Researcher: The target is UDP-N-acetylmuramoylalanyl-D-glutamate--2,6-diaminopimelate ligase from Haemophilus influenzae, an enzyme of bacterial cell-wall synthesis; the stretch used may be a single domain. The binder is a nanobody. How does the starting design sit?
Target sequence: MKKLTALFNLPELKNDIELHNMVLDSRKVKAGDLFVAIKGHQVDGNQFIDSALHSGASAVVSETELSSEHLTVAFIRNVPVVKYYQLARHLSSLADVFMIRPLKI
Starting binder sequence: QVQLQESGGGLVQPGGSLRLSCAASGSLSRISIVGWYRQVPGKERELVATIVGDDNTYFADSARGRFTISRGNAKNTVYLQMNNLKPEDTAVYYCWSFRFTPRGEETWGQGTQVTVSS

Here is the predicted structure of the unmutated complex.
Amino acid sequence: MKKLTALFNLPELKNDIELHNMVLDSRKVKAGDLFVAIKGHQVDGNQFIDSALHSGASAVVSETELSSEHLTVAFIRNVPVVKYYQLARHLSSLADVFMIRPLKI
Amino acid sequence: QVQLQESGGGLVQPGGSLRLSCAASGSLSRISIVGWYRQVPGKERELVATIVGDDNTYFADSARGRFTISRGNAKNTVYLQMNNLKPEDTAVYYCWSFRFTPRGEETWGQGTQVTVSS
Repeated sequence: MKKLTALFNLPELKNDIELHNMVLDSRKVKAGDLFVAIKGHQVDGNQFIDSALHSGASAVVSETELSSEHLTVAFIRNVPVVKYYQLARHLSSLADVFMIRPLKI
Repeated sequence: QVQLQESGGGLVQPGGSLRLSCAASGSLSRISIVGWYRQVPGKERELVATIVGDDNTYFADSARGRFTISRGNAKNTVYLQMNNLKPEDTAVYYCWSFRFTPRGEETWGQGTQVTVSS
């Protein structure tokens, strides 16, 4: 539905990832979802990355407290985990981009 | 830091066409996403279209099949071609760019008015 490269500039990604839904609650993650892990949301969402992967998340974007000039991507169980500084401040923009669709489906 | 300037807005009859341009002061090759928002007075801004890289394009449902988005040859300019315009398309249109990088840079143009009037 939505490609991961529609959200992030990831030159290290050899094959793009198709995503179903954007989900912030790990208990609601389904196969094919993007899990968005933010800190300071009553609990630290980063604690639930492993659970989201077991539920079939196809990608994770997680908040980091370290600023960097480049996005970093780790692969856990072959799933890309994108680290993003101050992710919570950009959730509105991320959601807007996620909701729009390609011209050719 | 990139600065964005829109042009091409104006008054048009229903069913007509307009082409909006967004010129960047810096290289767009360092920008991950470029797009267009629109805003009707009293309402929230609405993301209408985006382009990622050279040709990955996305549209809101209200724009699908009527609008196209493209980069110019020099890649410092982005165009929004709007066809079959409707009164509901009347809004201020903003060029917008966002880098989903660790530094998270978001840039807005000043806006250009599009008016579709019967």

Modeller: Residues are numbered sequentially along each chain, not by an antibody scheme. Everything here is computed, not measured: the effect of each change is inferred from how a structure prediction model rates the interface. In the starting model, the binder's CDR3 lies along the target's F8, Y84, H90 and S93, with W96, F98 and F100 supplying aromatic surface and E106 hydrogen-bonding to S93. CDR2 covers the target's tail: Y58 rests on A6, I100, R101 and P102, while F59 pairs backbone to backbone with R101 and covers L103. Framework residues help too, with Y37 bonded to D96 and R64 to the backbone of R101 and P102. Each change is made on the best design so far, which I call the reference.

Researcher: Start in CDR2, at the edge of the target's tail. Does T57->Y make this binder a better binder?

Modeller: No, a worse one is predicted. T57 only grazes the target's P102 and L103. With tyrosine, the model settles on no trustworthy placement, so there are no new contacts to read. The larger ring may simply not fit at this edge. T57 stays.

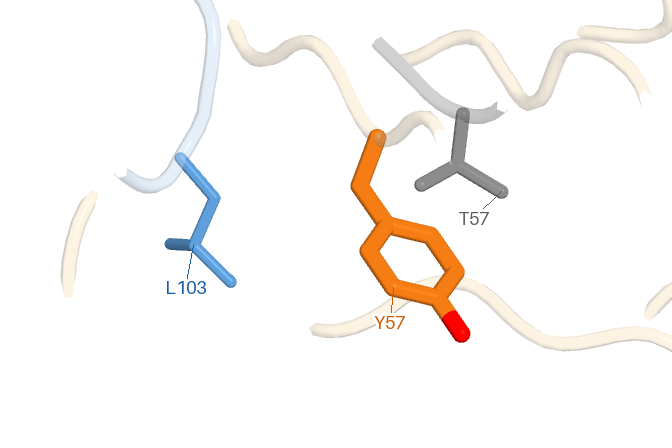
T57->Y in close-up, with the old side chain gray, the new one orange and the target's L103 blue. Each close-up shows one of several predicted models, with close polar atoms joined by dashes; the discussion ignores those that don't recur across predictions.

Researcher: Characterise the effect of T57->P on binding to the target.

Modeller: Unfavourable: binding is predicted to suffer. Proline gives up threonine's hydroxyl and stiffens the backbone, which may disturb a loop whose neighbours, Y58 and F59, do much of the work. The placement is again unreliable, so that remains an inference. The reference is unchanged.

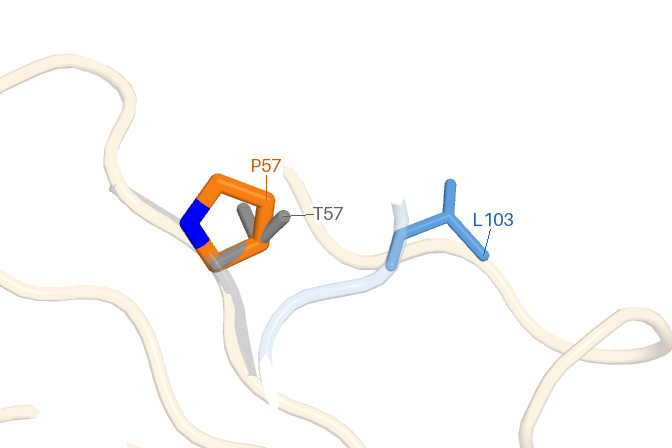
T57->P near the target's L103, with the variant laid onto the earlier design's pose.

Researcher: Over to CDR3. Does the binder bind the target better with R99->S?

Modeller: No, worse, by the prediction. R99 has only a marginal contact with the target's Y84, so little direct binding is there to lose. The serine version has no dependable pose, and the contacts don't explain the drop. R99 stays.

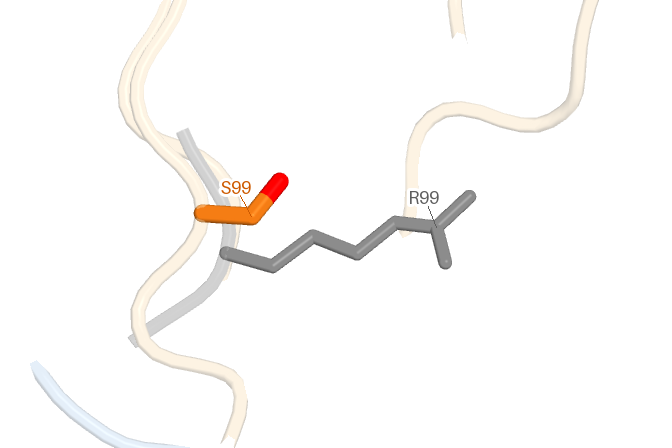
R99->S in close-up, with no target residue near enough to be drawn.

Researcher: I'm working through a panel of designs and would appreciate your view: does R99->H, which keeps a nitrogen-bearing side chain, make the binder stick better to the target?

Modeller: No, it is predicted to make binding worse. Histidine is shorter than arginine and mostly uncharged at neutral pH. Serine also lacks the long, charged side chain, so arginine may matter for that, perhaps within the binder itself. The pose is too uncertain to show how.

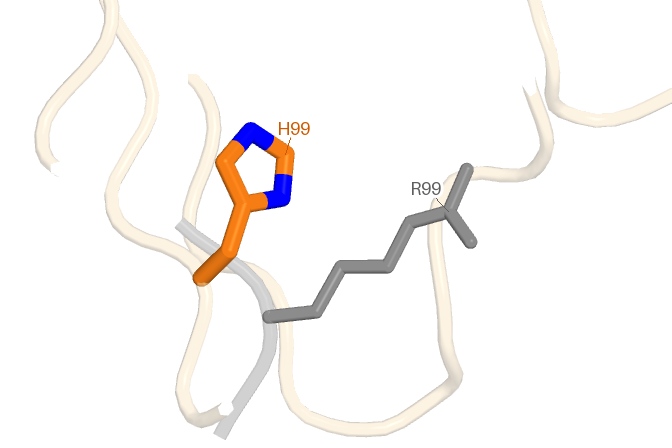
R99->H in close-up, with no target residue near enough to be drawn.

Researcher: Next door, F98 rests on the target's H90. Would F98->W likely compromise the hold of the binder on the target?

Modeller: Yes, the prediction is a weaker hold. Tryptophan keeps the aromatic character but is bulkier, and the model no longer places the binder with confidence. Too much size for the space beside H90 is a plausible reason. F98 remains in the reference.

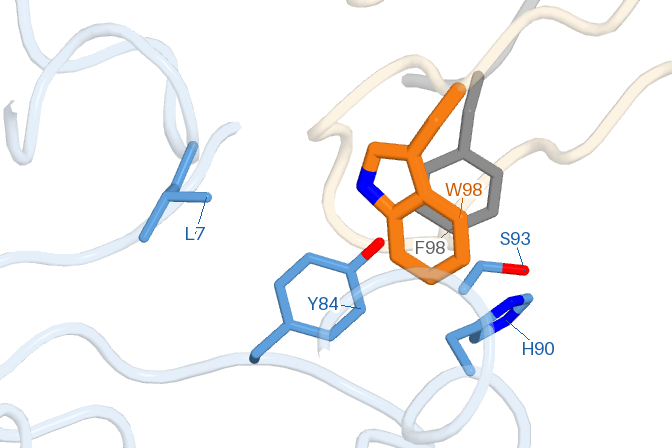
F98->W in close-up, with the target's L7, Y84, H90 and S93.

Researcher: Does F59->M, in CDR2, give this binder better affinity for the target than the running best has?

Modeller: No, poorer affinity is predicted. F59 covers the target's L103 with its ring and pairs with R101 through its backbone. Methionine is also greasy, but flexible and not aromatic, so it may cover L103 less well. No reliable pose is available to check. F59 stays.

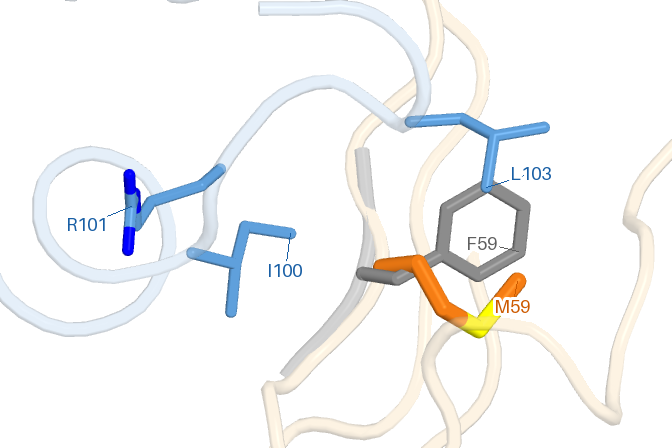
F59->M with the target's I100, R101 and L103, the variant laid onto the earlier design's pose.

Researcher: Back to position 98. Does F98->L make this binder a better binder?

Modeller: Yes, a better one is predicted. The phenylalanine packs on the target's H90; the leucine packs on H90 and also on L94. A smaller, greasy side chain probably suits this spot, which fits with the poorer showing of tryptophan. L98 is carried forward in the new reference.

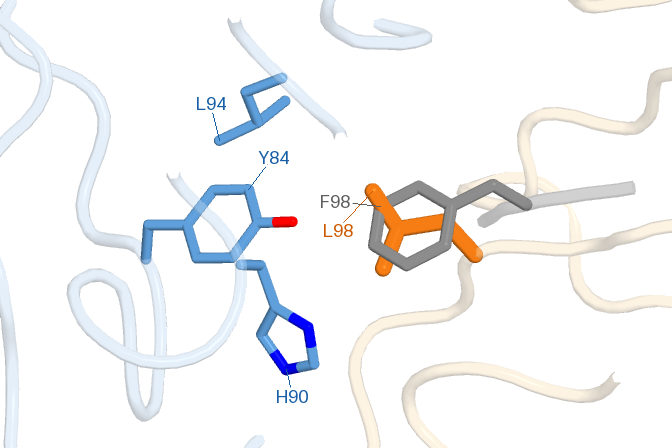
F98->L in close-up, with the target's Y84, H90 and L94.

Researcher: Characterise the effect of N56->L, in CDR2, on binding to the target.

Modeller: Unfavourable: binding is predicted to suffer badly. N56 lightly touches the target's T5, a polar residue. Leucine swaps a polar side chain for a greasy one, a likely mismatch there, though the pose is too unsure to confirm it. N56 stays.

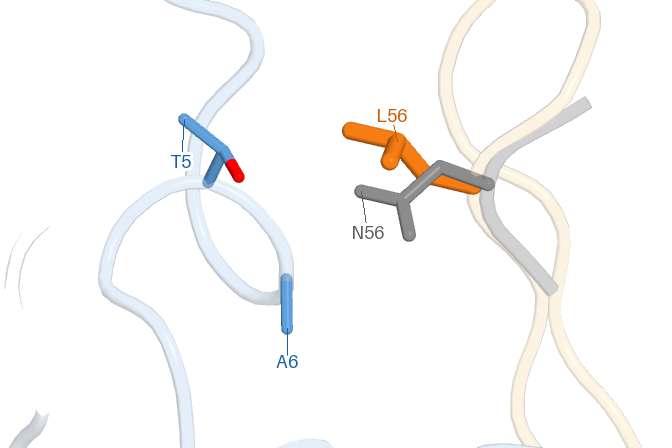
N56->L with the target's T5 and A6, the variant laid onto the earlier design's pose.

Researcher: In CDR3, F100 now packs on the target's L71 and Y84. Does the binder bind the target better with F100->W?

Modeller: No, about the same is predicted. Tryptophan keeps both neighbours and adds H70. Elsewhere, the binder's D61 loses its salt bridge with R101, and R64 loses its hydrogen bonds to the backbone of R101 and P102. The extra aromatic surface may be offset by those losses. F100 is kept.

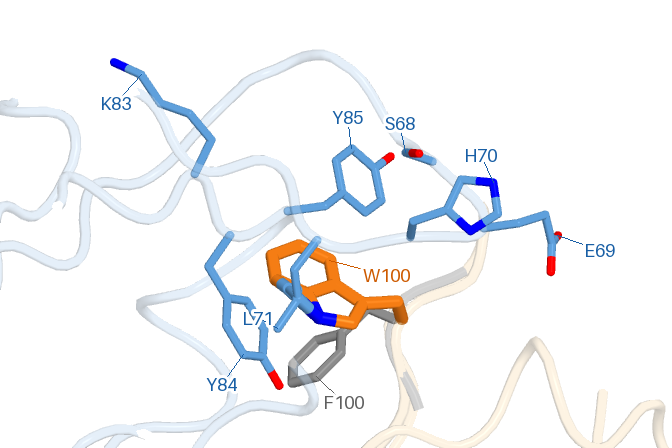
F100->W in close-up, with the target's S68, E69, H70, L71, K83, Y84 and Y85.

Researcher: And a more drastic swap at the same place: does F100->K make the binder stick better to the target?

Modeller: Yes, it is predicted to improve binding. The side chain leaves L71 and Y84 and turns to another part of the target, hydrogen-bonding to the backbone of T5 and packing on L7, F8 and N9. Its backbone also pairs with that of N9. Around it, I31 gains N9 and P102 gains H70 and L71, while I33 loses L7, V52 loses N9 and Y58 loses A6. Lysine's length and polar end probably let it both pack and bond. K100 joins L98 in the reference.

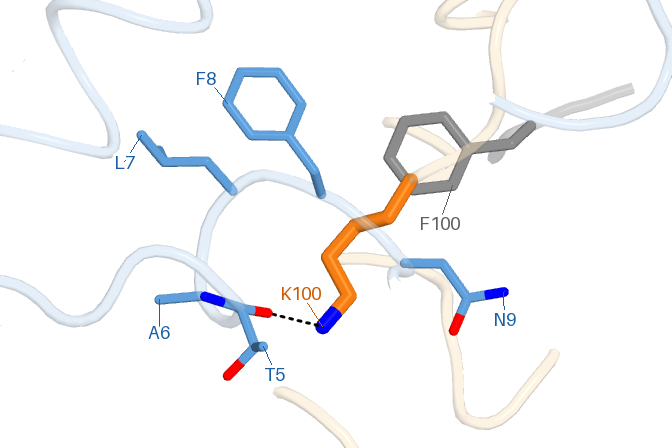
F100->K with the target's T5, A6, L7, F8 and N9, the old binder laid onto the new pose.

Researcher: Y58 in CDR2 lies across the target's I100, R101 and P102. Would Y58->E likely compromise the hold of the binder on the target?

Modeller: Unlikely; the hold is predicted to tighten. Glutamate still packs on all three residues and adds a salt bridge with the target's K2. Opposite charges attract, so the pairing is favourable in itself, but this change alone can't show how much of the gain it supplies. E58 enters the reference, alongside L98 and K100.

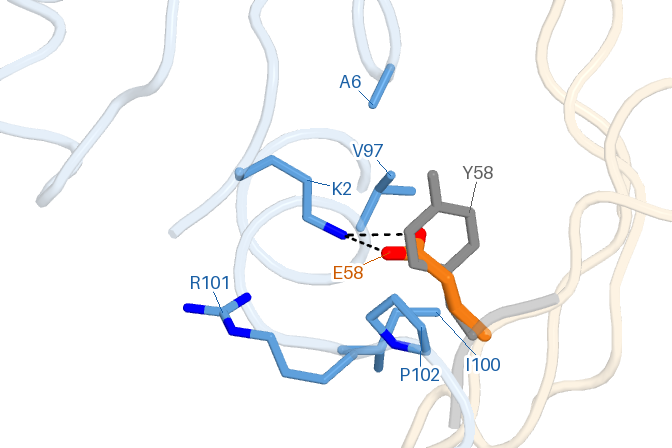
Y58->E in close-up, with the target's K2, A6, V97, I100, R101 and P102.

Researcher: Does K100->N give this binder better affinity for the target than the running best has?

Modeller: No, poorer affinity is predicted. Asparagine is polar but much shorter. It loses the lysine's bond to T5, its packing on L7, F8 and N9 and the backbone pairing with N9, and touches L71 instead. New contacts appear elsewhere, including a hydrogen bond from N56 to the backbone of T5, but they don't seem to compensate. K100 stays.

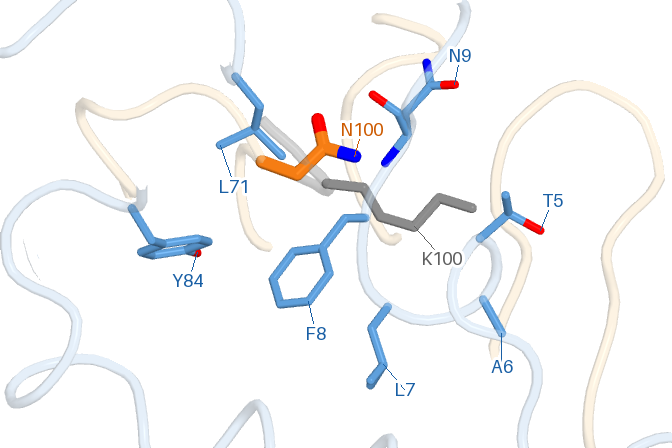
K100->N in close-up, with the target's T5, A6, L7, F8, N9, L71 and Y84.

Researcher: Now the acid at 58. Does E58->T make this binder a better binder?

Modeller: No, it's predicted to be no different. Threonine drops the salt bridge with K2 but still packs on I100, R101 and P102. The bridge therefore looks dispensable, and the benefit of replacing tyrosine may owe more to removing its bulky ring than to adding charge. E58 is retained.

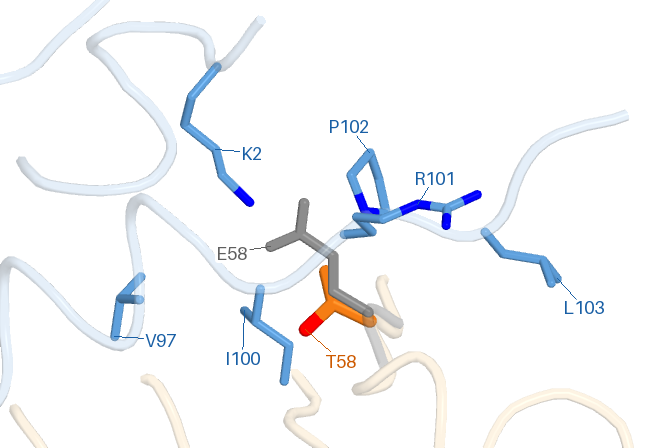
E58->T in close-up, with the target's K2, V97, I100, R101, P102 and L103.

Researcher: G104, in CDR3, hydrogen-bonds to the target's H90 through its backbone. Characterise the effect of G104->H on binding to the target.

Modeller: Unfavourable: binding is predicted to suffer. The histidine packs on Y84 and H90 and its side chain bonds to the backbone of Y85, yet the backbone bond to H90 goes, as does the backbone pairing between P102 and Y85. A side chain here may crowd a close approach. G104 stays.

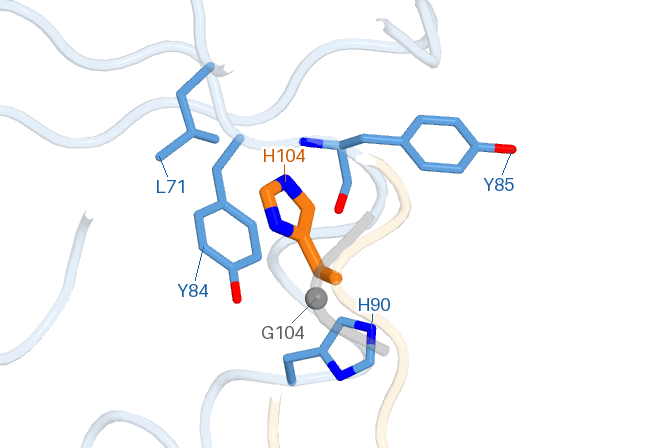
G104->H in close-up, with the target's L71, Y84, Y85 and H90.

Researcher: Does the binder bind the target better with the smaller G104->N?

Modeller: No, much worse, by the prediction. Asparagine keeps the backbone bond to H90 and adds a side-chain bond to the backbone of Y85. But K100 loses its bond to T5 and its packing on L7, and I31 loses N9. Even a modest side chain seems to disturb the neighbouring contacts. The reference is unchanged.

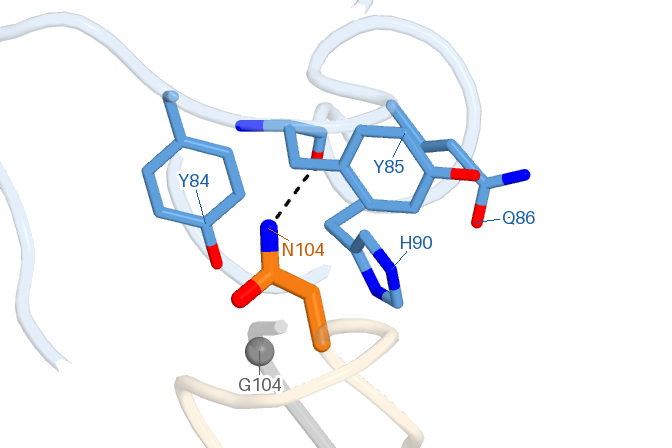
G104->N in close-up, with the target's Y84, Y85, Q86 and H90.

Researcher: Returning to position 100, does K100->V make the binder stick better to the target?

Modeller: No, it is predicted to make binding much worse. Valine is short and has no polar end, so the bond to T5 goes, along with the contacts to L7, F8 and N9. It packs on L71 and Y84 instead. The whole pose shifts, and F59 loses its backbone pairing with R101. K100 stays.

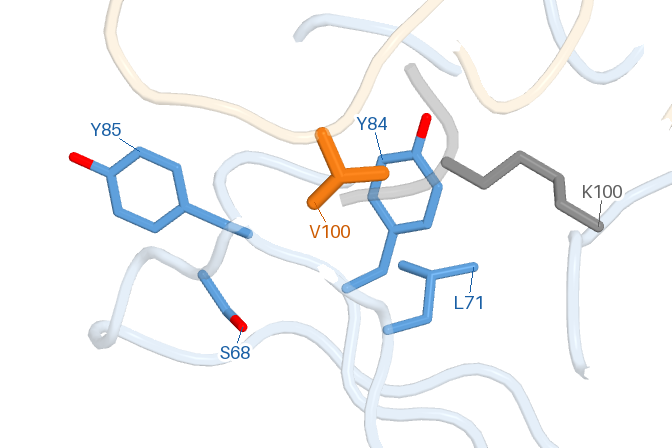
K100->V with the target's S68, L71, Y84 and Y85, the old binder laid onto the new pose.

Researcher: Its neighbour T101 just reaches the target's Y84. Would T101->D likely compromise the hold of the binder on the target?

Modeller: Unlikely; the hold is predicted to stay about the same. Aspartate makes only slight contact with H70 and L71. P102 loses its backbone pairing with Y85, and the contacts don't show what makes up for that. T101 is kept.

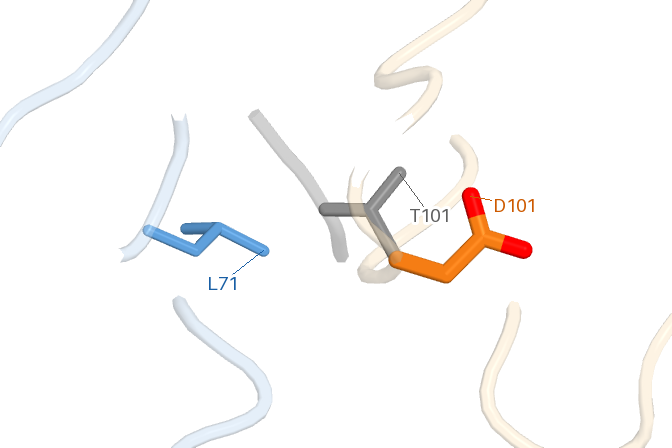
T101->D in close-up, with the target's L71.

Researcher: Does G104->R give this binder better affinity for the target than the running best has?

Modeller: No, far poorer affinity is predicted. Arginine is long and charged where glycine has no side chain at all, and the model finds no dependable placement for it. Crowding is again the likely reason. G104 stays.

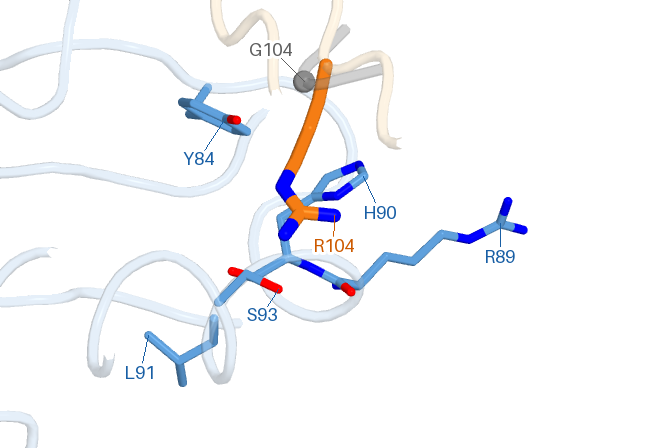
G104->R with the target's Y84, R89, H90, L91 and S93, the variant laid onto the earlier design's pose.

Researcher: Which design ends up best, and what does this target want from a binder?

Modeller: The best is the reference carrying Y58->E, F98->L and F100->K, predicted to bind far better than the start.
Final binder sequence: QVQLQESGGGLVQPGGSLRLSCAASGSLSRISIVGWYRQVPGKERELVATIVGDDNTEFADSARGRFTISRGNAKNTVYLQMNNLKPEDTAVYYCWSLRKTPRGEETWGQGTQVTVSS

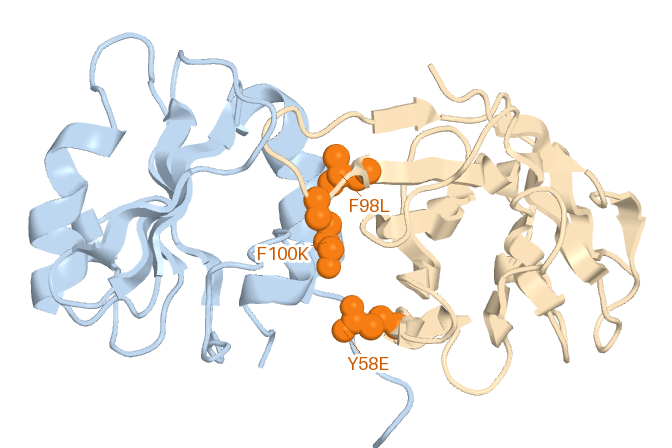
The whole final complex, with the target pale blue, the binder pale orange and the side chains that differ from the start as orange spheres.

Researcher: And the lessons, position by position?

Modeller: These are what the predictions favor; whether any of the designs really binds is unknown. At 100, a long side chain with a polar end is preferred, reaching the target's T5 to N9 stretch: lysine outdoes phenylalanine, while asparagine and valine fall short of lysine. At 98, beside H90 and L94, use a medium-sized greasy residue; leucine beats phenylalanine, and tryptophan does worse. At 58, glutamate beats tyrosine, but threonine matches glutamate, so the salt bridge with K2 looks optional.

Keep glycine at 104, next to H90, since every side chain tried there hurts. Keep F59 over L103, where methionine does worse. Leave N56 polar near T5, and avoid tyrosine or proline at 57. Keep R99 as well, though its contacts don't say why. Position 101 tolerates aspartate without gain.

Untested but central in the final model are Y37 and L47 at D96, R64 at the backbone of R101 and P102, W96 on V97, and E106 bonded to H90 and S93. They are sensible to preserve, but no change here shows how much each contributes.